The binder covered a patch of the rhodanese domain-containing protein from Phaeodactylum tricornutum made up of a valine-rich strand and the helices and loops beside it, where nonpolar side chains lay among a few acidic ones. All structures were computed rather than measured, so every effect on binding is a prediction.

Target sequence: MQSLLADLDTNGRGKTRTVALDVRSPAEVSQTGPLSPSVITFPLNLIQEGAFAMPEKEFQKKYGIAKPLPDERLVFSCKSGMRAGMAADIAAKAGYKNVVVYPGGSAEWF

Starting minibinder, 74 residues: DRRRIYVIRIRRGDYDLIFVKERGEDGSKRYSIYTSGGYEVLFSKIKSLVEFLKDFFGMSEEEVDKIVKIIKEN

Folding the sequences together gives this model.
Amino acid sequence: MQSLLADLDTNGRGKTRTVALDVRSPAEVSQTGPLSPSVITFPLNLIQEGAFAMPEKEFQKKYGIAKPLPDERLVFSCKSGMRAGMAADIAAKAGYKNVVVYPGGSAEWF
Amino acid sequence: DRRRIYVIRIRRGDYDLIFVKERGEDGSKRYSIYTSGGYEVLFSKIKSLVEFLKDFFGMSEEEVDKIVKIIKEN
């Protein structure tokens, strides 16, 4: 995970073809800080409510980032893995073809 | 390049789970689970793999202990 986030921080989403989402609540992320500057806080409840089902323009308008493309690498993290696993399950069913879960947080990977 | 060892394949509920052990050229180890749900789960530590199996897949201590033994033997 460290090398993945370092690459994302250095080269950006366009070159790495990677979107990293922390599915913890904003309060949790605020308490610990993000895993890296490039990790986007995207709480699980948004995914459960159908974020990946909405059109690209609506996604961008609502969340302020370009909707992840099906061929981009979609990386989920949380504290213990439960929420990231649930998010990954939903994303794979929505058609994302390259989904990765890092269930351990800062303590495992940093 | 990473060396991958396919350790075991098990069925848990609606999922097929493939357990993989990986070694990098620098000697780093990592563990992964490939799921029939279409995603992979990555771990640097067996302890984290154990916790995920119990929490996400609802495995018992006994079930997890059997899997861990096989991972360590390979």

The binder's fourth strand paired with the target's strand, Glu40 and Leu42 making backbone hydrogen bonds along target Val99 to Val101. Binder Tyr39, Val41, Leu42 and Phe43 packed around this pairing, and Tyr15 hydrogen-bonded to target Asp89. From the binder's first helix, Phe52 lay against target Gly81 and Pro103, and Phe56 against Met82, Gly85 and Met86. Each mutant was made from and compared with the parent, the best design at that point.

The first mutant had leucine in place of Glu40 and was predicted to bind far more weakly than the parent. Glutamate had bonded to target Val99 and Val101 through its backbone, which leucine could also offer, yet the mutant could not be placed reliably on the target. The contacts did not explain the loss.

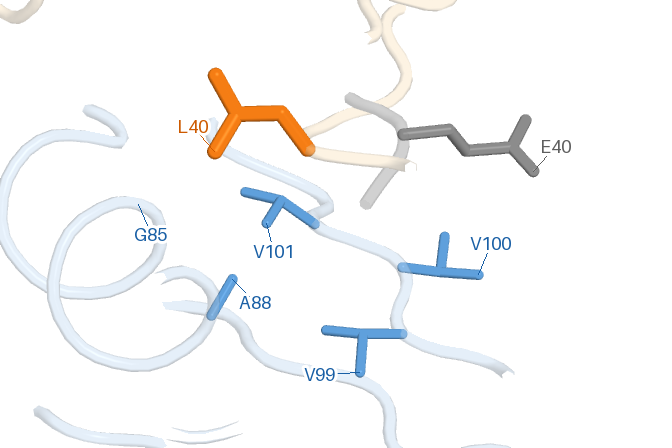
Leucine (orange) in place of binder Glu40 (gray), overlaid on the parent's pose, with target Val99, Val100 and Val101 in blue. In every panel, a dashed line is a polar contact in that particular model; the text counts only contacts that most of the models share.

With aspartate in place of Ser44, isoleucine in place of Lys45 and methionine in place of Phe56, the modelled interface was plausibly less stable. No dependable pose emerged. Binder Ser44 had hydrogen-bonded to target Glu108, so an aspartate may have introduced charge repulsion, though its effect was not isolated.

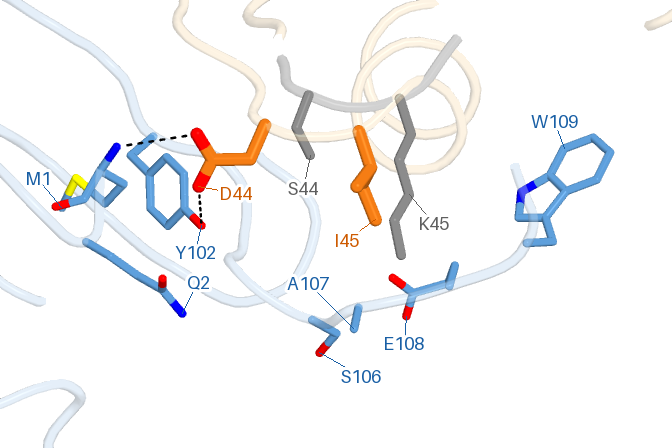
Aspartate and isoleucine in place of binder Ser44 and Lys45, near target Ala107, Glu108 and Trp109.

Tyrosine in place of Gly37, with leucine in place of Phe56, gave a predicted verdict of an impaired binder. The loop glycine had only grazed target Ala92, while the phenylalanine had covered the methionine-bearing helix. With the mutant's position uncertain, either added bulk or lost packing could have been responsible.

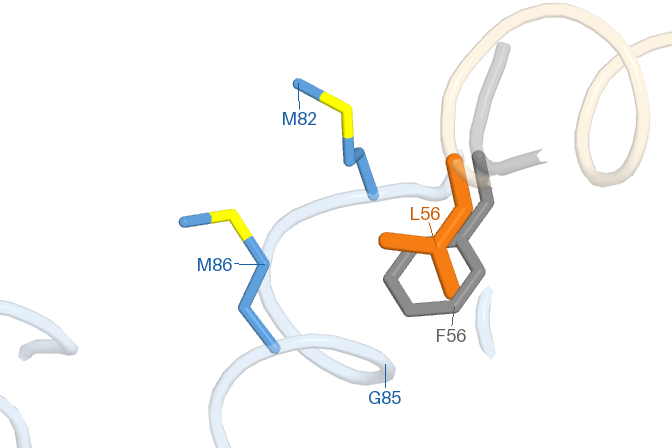
Leucine in place of binder Phe56, beside target Met82, Gly85 and Met86.

Leucine in place of Arg30, arginine in place of Tyr39 and tyrosine in place of Phe56 sent predicted binding far below the parent's. Binder Tyr39 had rested on target Ala88, Asp89 and Val99. A flexible, charged arginine may suit that partly nonpolar site poorly, but there was no trustworthy pose, and the other mutations could have contributed.

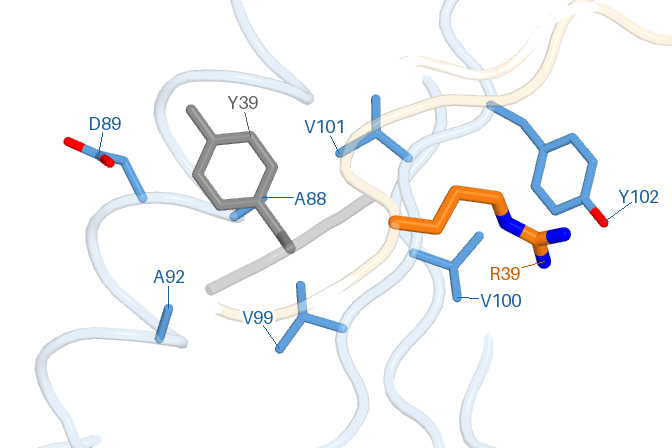
Arginine in place of binder Tyr39, overlaid on the parent's pose, with target Ala88, Asp89 and Val99.

For tyrosine in place of Leu42, computed affinity declined sharply. Leucine had fitted against target Val100, Tyr102 and Trp109, whereas the mutant found no convincing fit. The larger, hydroxyl-bearing ring was probably hard to accommodate beside the paired strands.

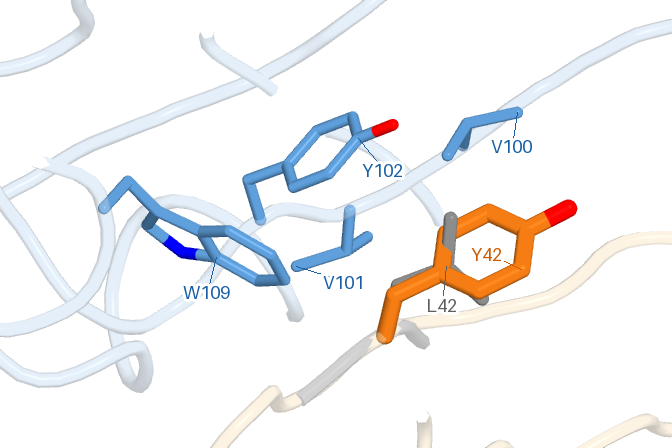
Tyrosine in place of binder Leu42, overlaid on the parent's pose, with target Val100, Tyr102 and Trp109.

The mutant with methionine in place of Leu42, asparagine in place of Lys45 and arginine in place of Ser48 was expected to bind more weakly than the parent. Binder Ser48 had hydrogen-bonded to target Glu108. Arginine could in principle pair with that acid, but the model was too uncertain to show this or to separate the mutations.

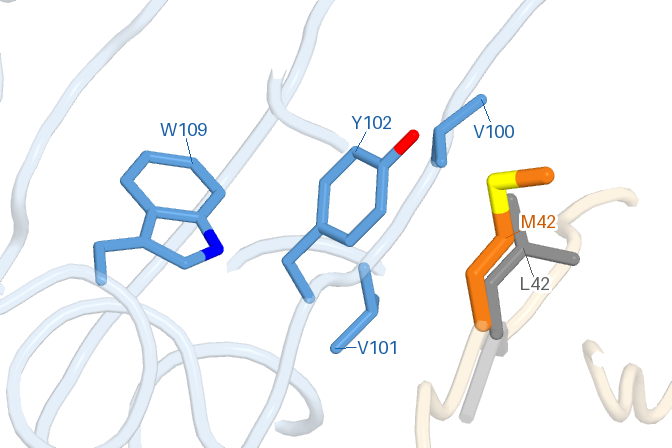
Methionine in place of binder Leu42, among target Val100, Tyr102 and Trp109.

After valine in place of Tyr15, aspartate in place of Ser44 and tyrosine in place of Phe56, the predicted interface was plausibly less stable. Its geometry was unresolved. Valine could not reproduce the hydrogen bond to target Asp89, and aspartate again put an acid at a position that had faced target Glu108; both were possible costs.

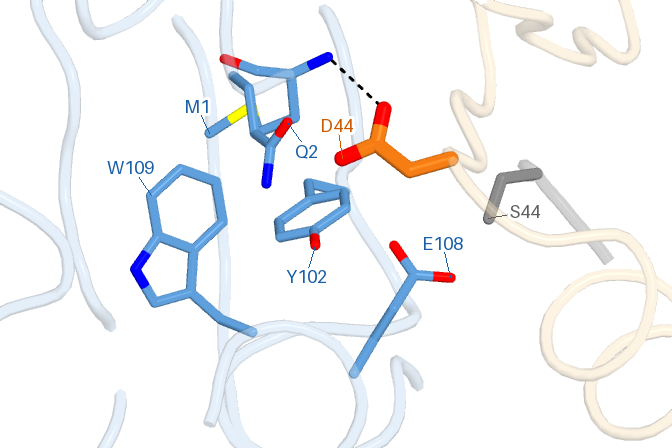
Aspartate in place of binder Ser44, near target Tyr102, Glu108 and Trp109.

For histidine in place of Glu40, phenylalanine in place of Leu42 and alanine in place of Ser48, the computed verdict was a greatly impaired binder. No reliable complex was obtained. The ring at binder position 42 recalled the earlier tyrosine, but alanine also removed a hydroxyl that had bonded to target Glu108, and the histidine's share was unknown.

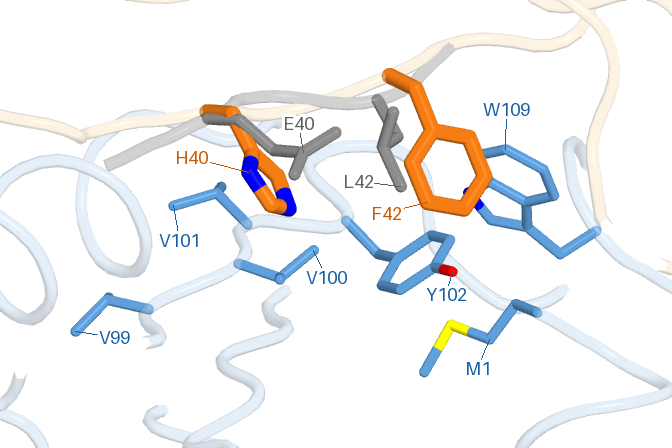
Phenylalanine and histidine in place of binder Leu42 and Glu40, overlaid on the parent's pose, along target Val99 to Tyr102.

Phenylalanine in place of Tyr39 put predicted binding above the parent's. The ring kept its contacts with target Ala88, Asp89 and Val99 and also reached Val101, suggesting that it sat better on this surface without a hydroxyl. The gain came although binder Leu42 lost contact with target Tyr102, and binder Ser44 lost its packing on Trp109 and its own backbone's bond to Glu108. This mutant became the parent.

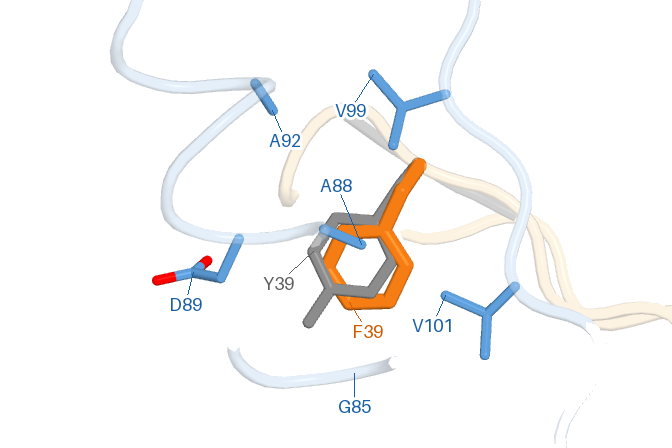
Phenylalanine in place of binder Tyr39, with target Ala88, Asp89, Val99 and Val101.

With lysine in place of Gly58, predicted affinity held about steady. The loop glycine had made no lasting contact, and lysine merely brushed target Met82, apparently too peripheral to matter. It was not kept.

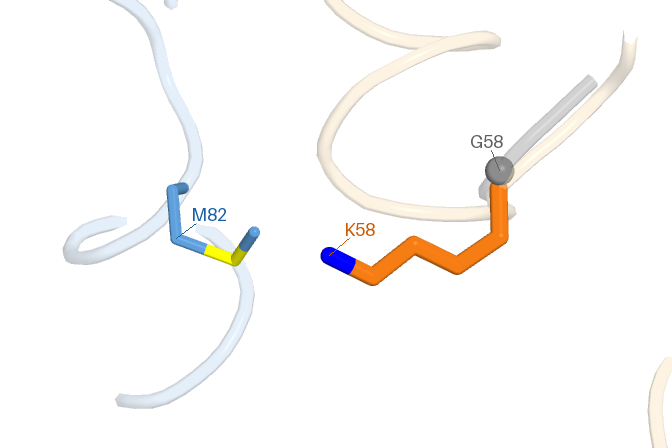
Lysine in place of binder Gly58, near target Met82.

The mutant carrying glutamate in place of Arg30, leucine in place of Val41 and tyrosine in place of Phe56 was predicted to bind more weakly. Glutamate gained a hydrogen bond to the backbone of target Met1, and leucine retained valine's contacts with target Val101 and Pro103. Tyrosine bonded to the backbone of target Gly85 but no longer lay on Met86. Binder Phe39, Leu42 and Ser44 also lost contacts, so the new hydrogen bonds seemingly did not repay the disturbance.

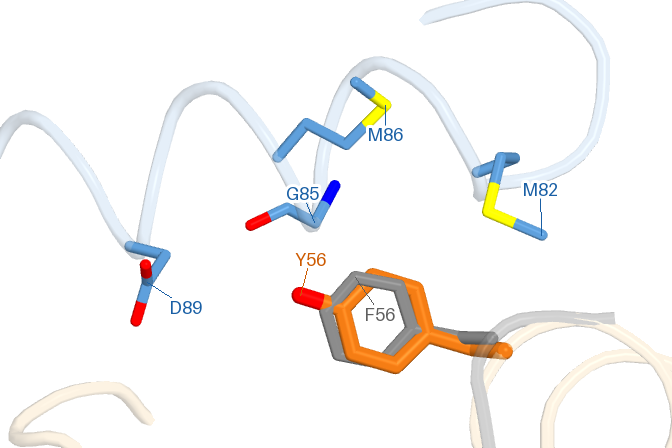
Tyrosine in place of binder Phe56, with target Met82, Gly85, Met86 and Asp89.

With methionine in place of Val41 and leucine in place of both Ser48 and Phe56, the modelled interface was plausibly far less stable. The original residues had engaged the target's strand, its Glu108 and its methionines, respectively. The mutant had no well-defined pose to show which mattered most.

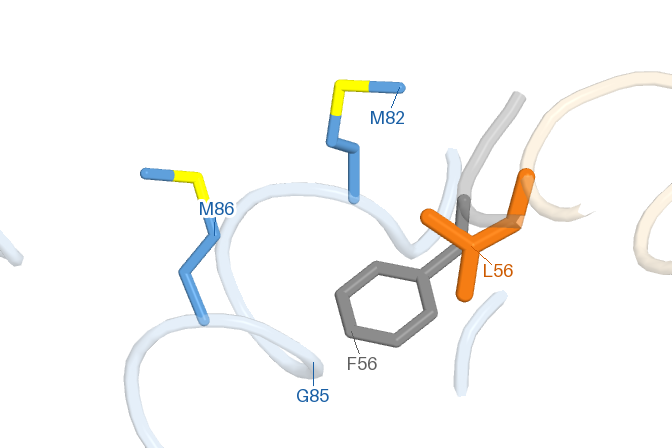
Leucine in place of binder Phe56, shown with target Met82, Gly85 and Met86.

Leucine in place of Phe56, on its own, drew a predicted verdict of a severely impaired binder. This mutation alone sufficed to leave the binding mode uncertain. Target Gly85 has no side chain, and a broad, flat ring probably covered the space there between Met82 and Met86 better than a branched leucine could.

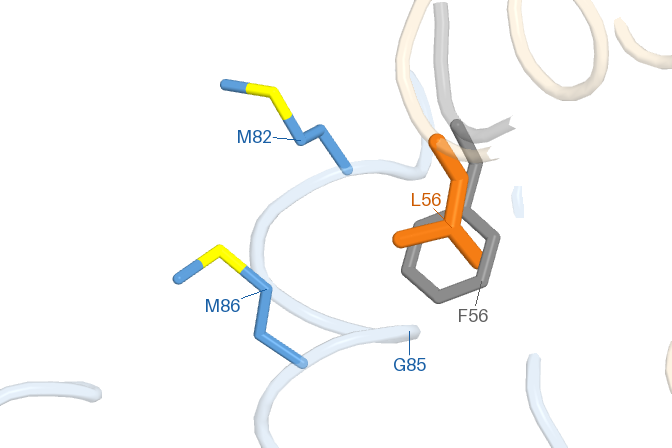
Target Met82, Gly85 and Met86 around leucine in place of binder Phe56.

Threonine in place of Glu40, isoleucine in place of Leu42 and glycine in place of Ser44 raised predicted binding over the parent's. The strand pairing survived, although threonine lacked glutamate's packing on target Val100 and binder Phe39 lost target Val101. Isoleucine kept target Val100 and exchanged Met1 for Tyr102, while glycine bonded to target Glu108 through its backbone. The beta-branched threonine and isoleucine favor strands and may have steadied this one, but no mutation could be credited individually. All three were carried forward.

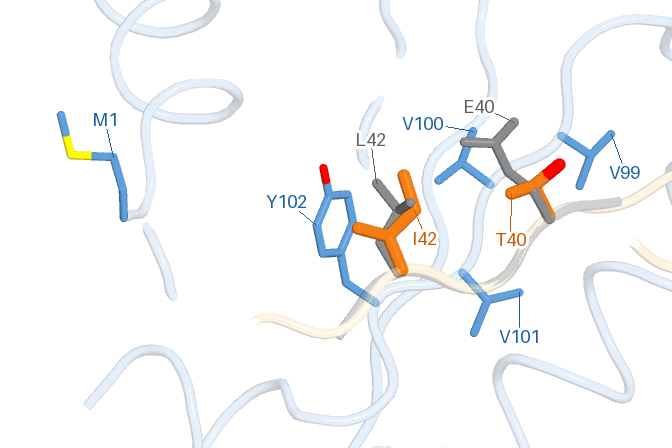
Isoleucine and threonine in place of binder Leu42 and Glu40, with target Met1 and Val99 to Tyr102.

For asparagine in place of Tyr15, leucine in place of Phe39 and aspartate in place of Phe43, expected affinity fell steeply. These aromatic residues had variously met target Ala88, Asp89, Val99 and Pro103. Removing them together presumably stripped away too much contact, and no credible pose remained.

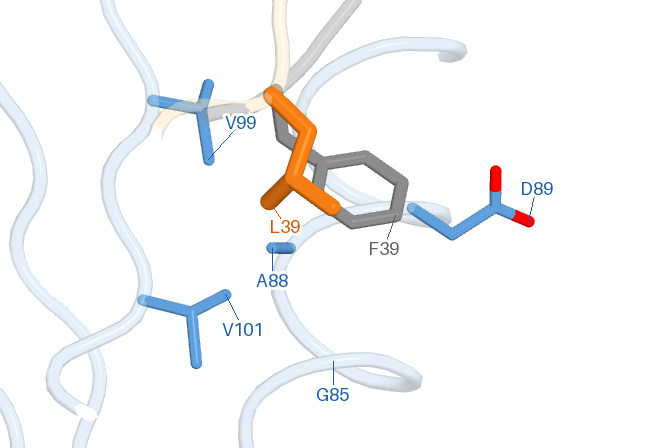
Leucine in place of binder Phe39, with target Ala88, Asp89, Val99 and Val101.

The mutant with histidine in place of Gly37 and threonine in place of Lys45 was predicted to bind more tightly than the parent. Both loop positions had scarcely reached the target. Now histidine lay against target Asp89 and hydrogen-bonded to it, and threonine bonded to target Glu108, so each acid gained a polar partner. Binder Asp26 also gained packing and a hydrogen bond with target Ser3, and binder Phe39 recovered Val101. Both mutations entered the parent, their separate contributions unknown.

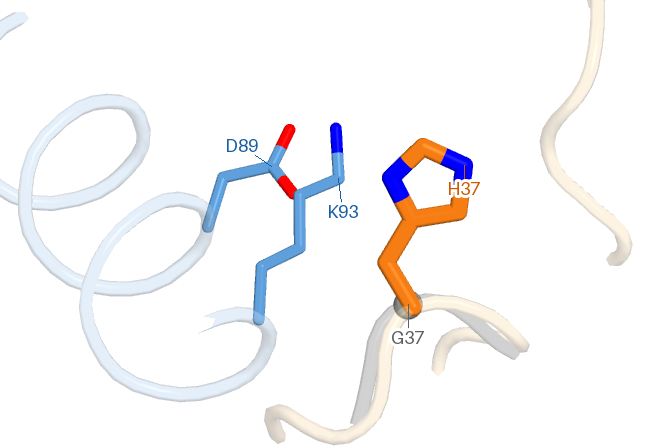
Histidine in place of binder Gly37, near target Asp89 and Lys93.

After alanine in place of both Ile10 and Phe43, the computed interface was plausibly less stable. Phenylalanine had packed against target Pro103, which alanine hardly reached, and binder His37 lost its packing on target Asp89. Binder position 10 had no stable target contact before or after, though shortening it might have loosened the binder's own fold.

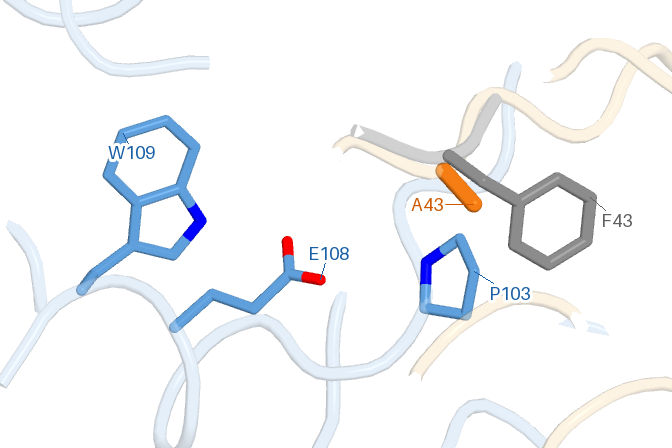
Alanine in place of binder Phe43, with target Pro103, Glu108 and Trp109.

For tryptophan in place of Thr40, the predicted verdict was an impaired binder. Tryptophan preserved the backbone bonds and added packing on target Val100, but binder Asp26 parted from target Ser3 and binder Thr45 lost its bond to Glu108. The bulky ring may have shifted the binder at the expense of these more distant contacts.

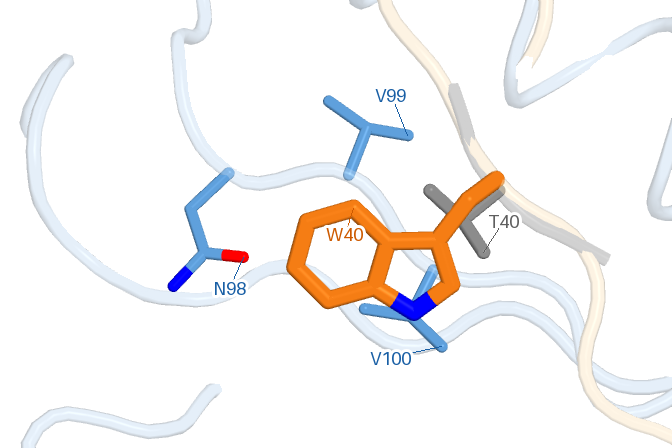
Tryptophan in place of binder Thr40, beside target Asn98, Val99 and Val100.

The best design therefore carried His37, Phe39, Thr40, Ile42, Gly44 and Thr45. It was predicted to bind far better than the starting design, with a confidently modelled interface.

Final sequence: DRRRIYVIRIRRGDYDLIFVKERGEDGSKRYSIYTSHGFTVIFGTIKSLVEFLKDFFGMSEEEVDKIVKIIKEN

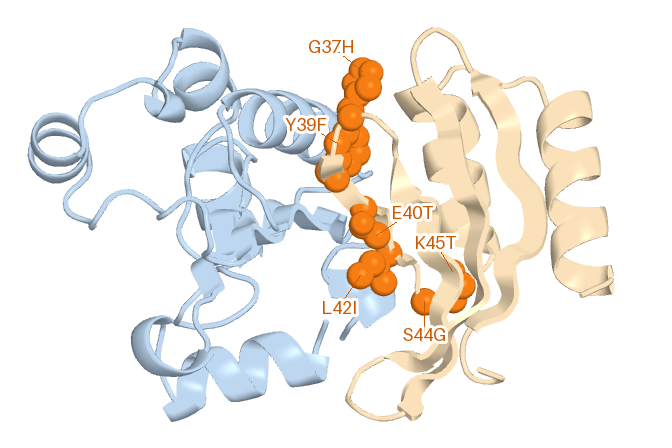
The whole final complex, with the target pale blue, the binder pale orange and the side chains that differ from the start as orange spheres.

The predictions favored a binder strand paired with target Val99 and Val101 through positions 40 and 42, best served by threonine and isoleucine in combination with Gly44. Around it they favored nonpolar packing: binder Phe39 against target Ala88 and the valines, binder Val41, Phe43 and Phe52 around target Pro103, and binder Phe56 over target Gly85 and the flanking methionines. The target's acids were best met by hydrogen-bonding groups, with binder Tyr15 and His37 at Asp89, and the Gly44 backbone, Thr45 and Ser48 at Glu108. Single mutations argued against leucine or tryptophan at binder position 40, tyrosine at 42 and leucine at 56. Aspartate at 44, tyrosine at 56 and loss of the ring at 39 or 43 also looked worth avoiding, though that evidence came only from combined mutations.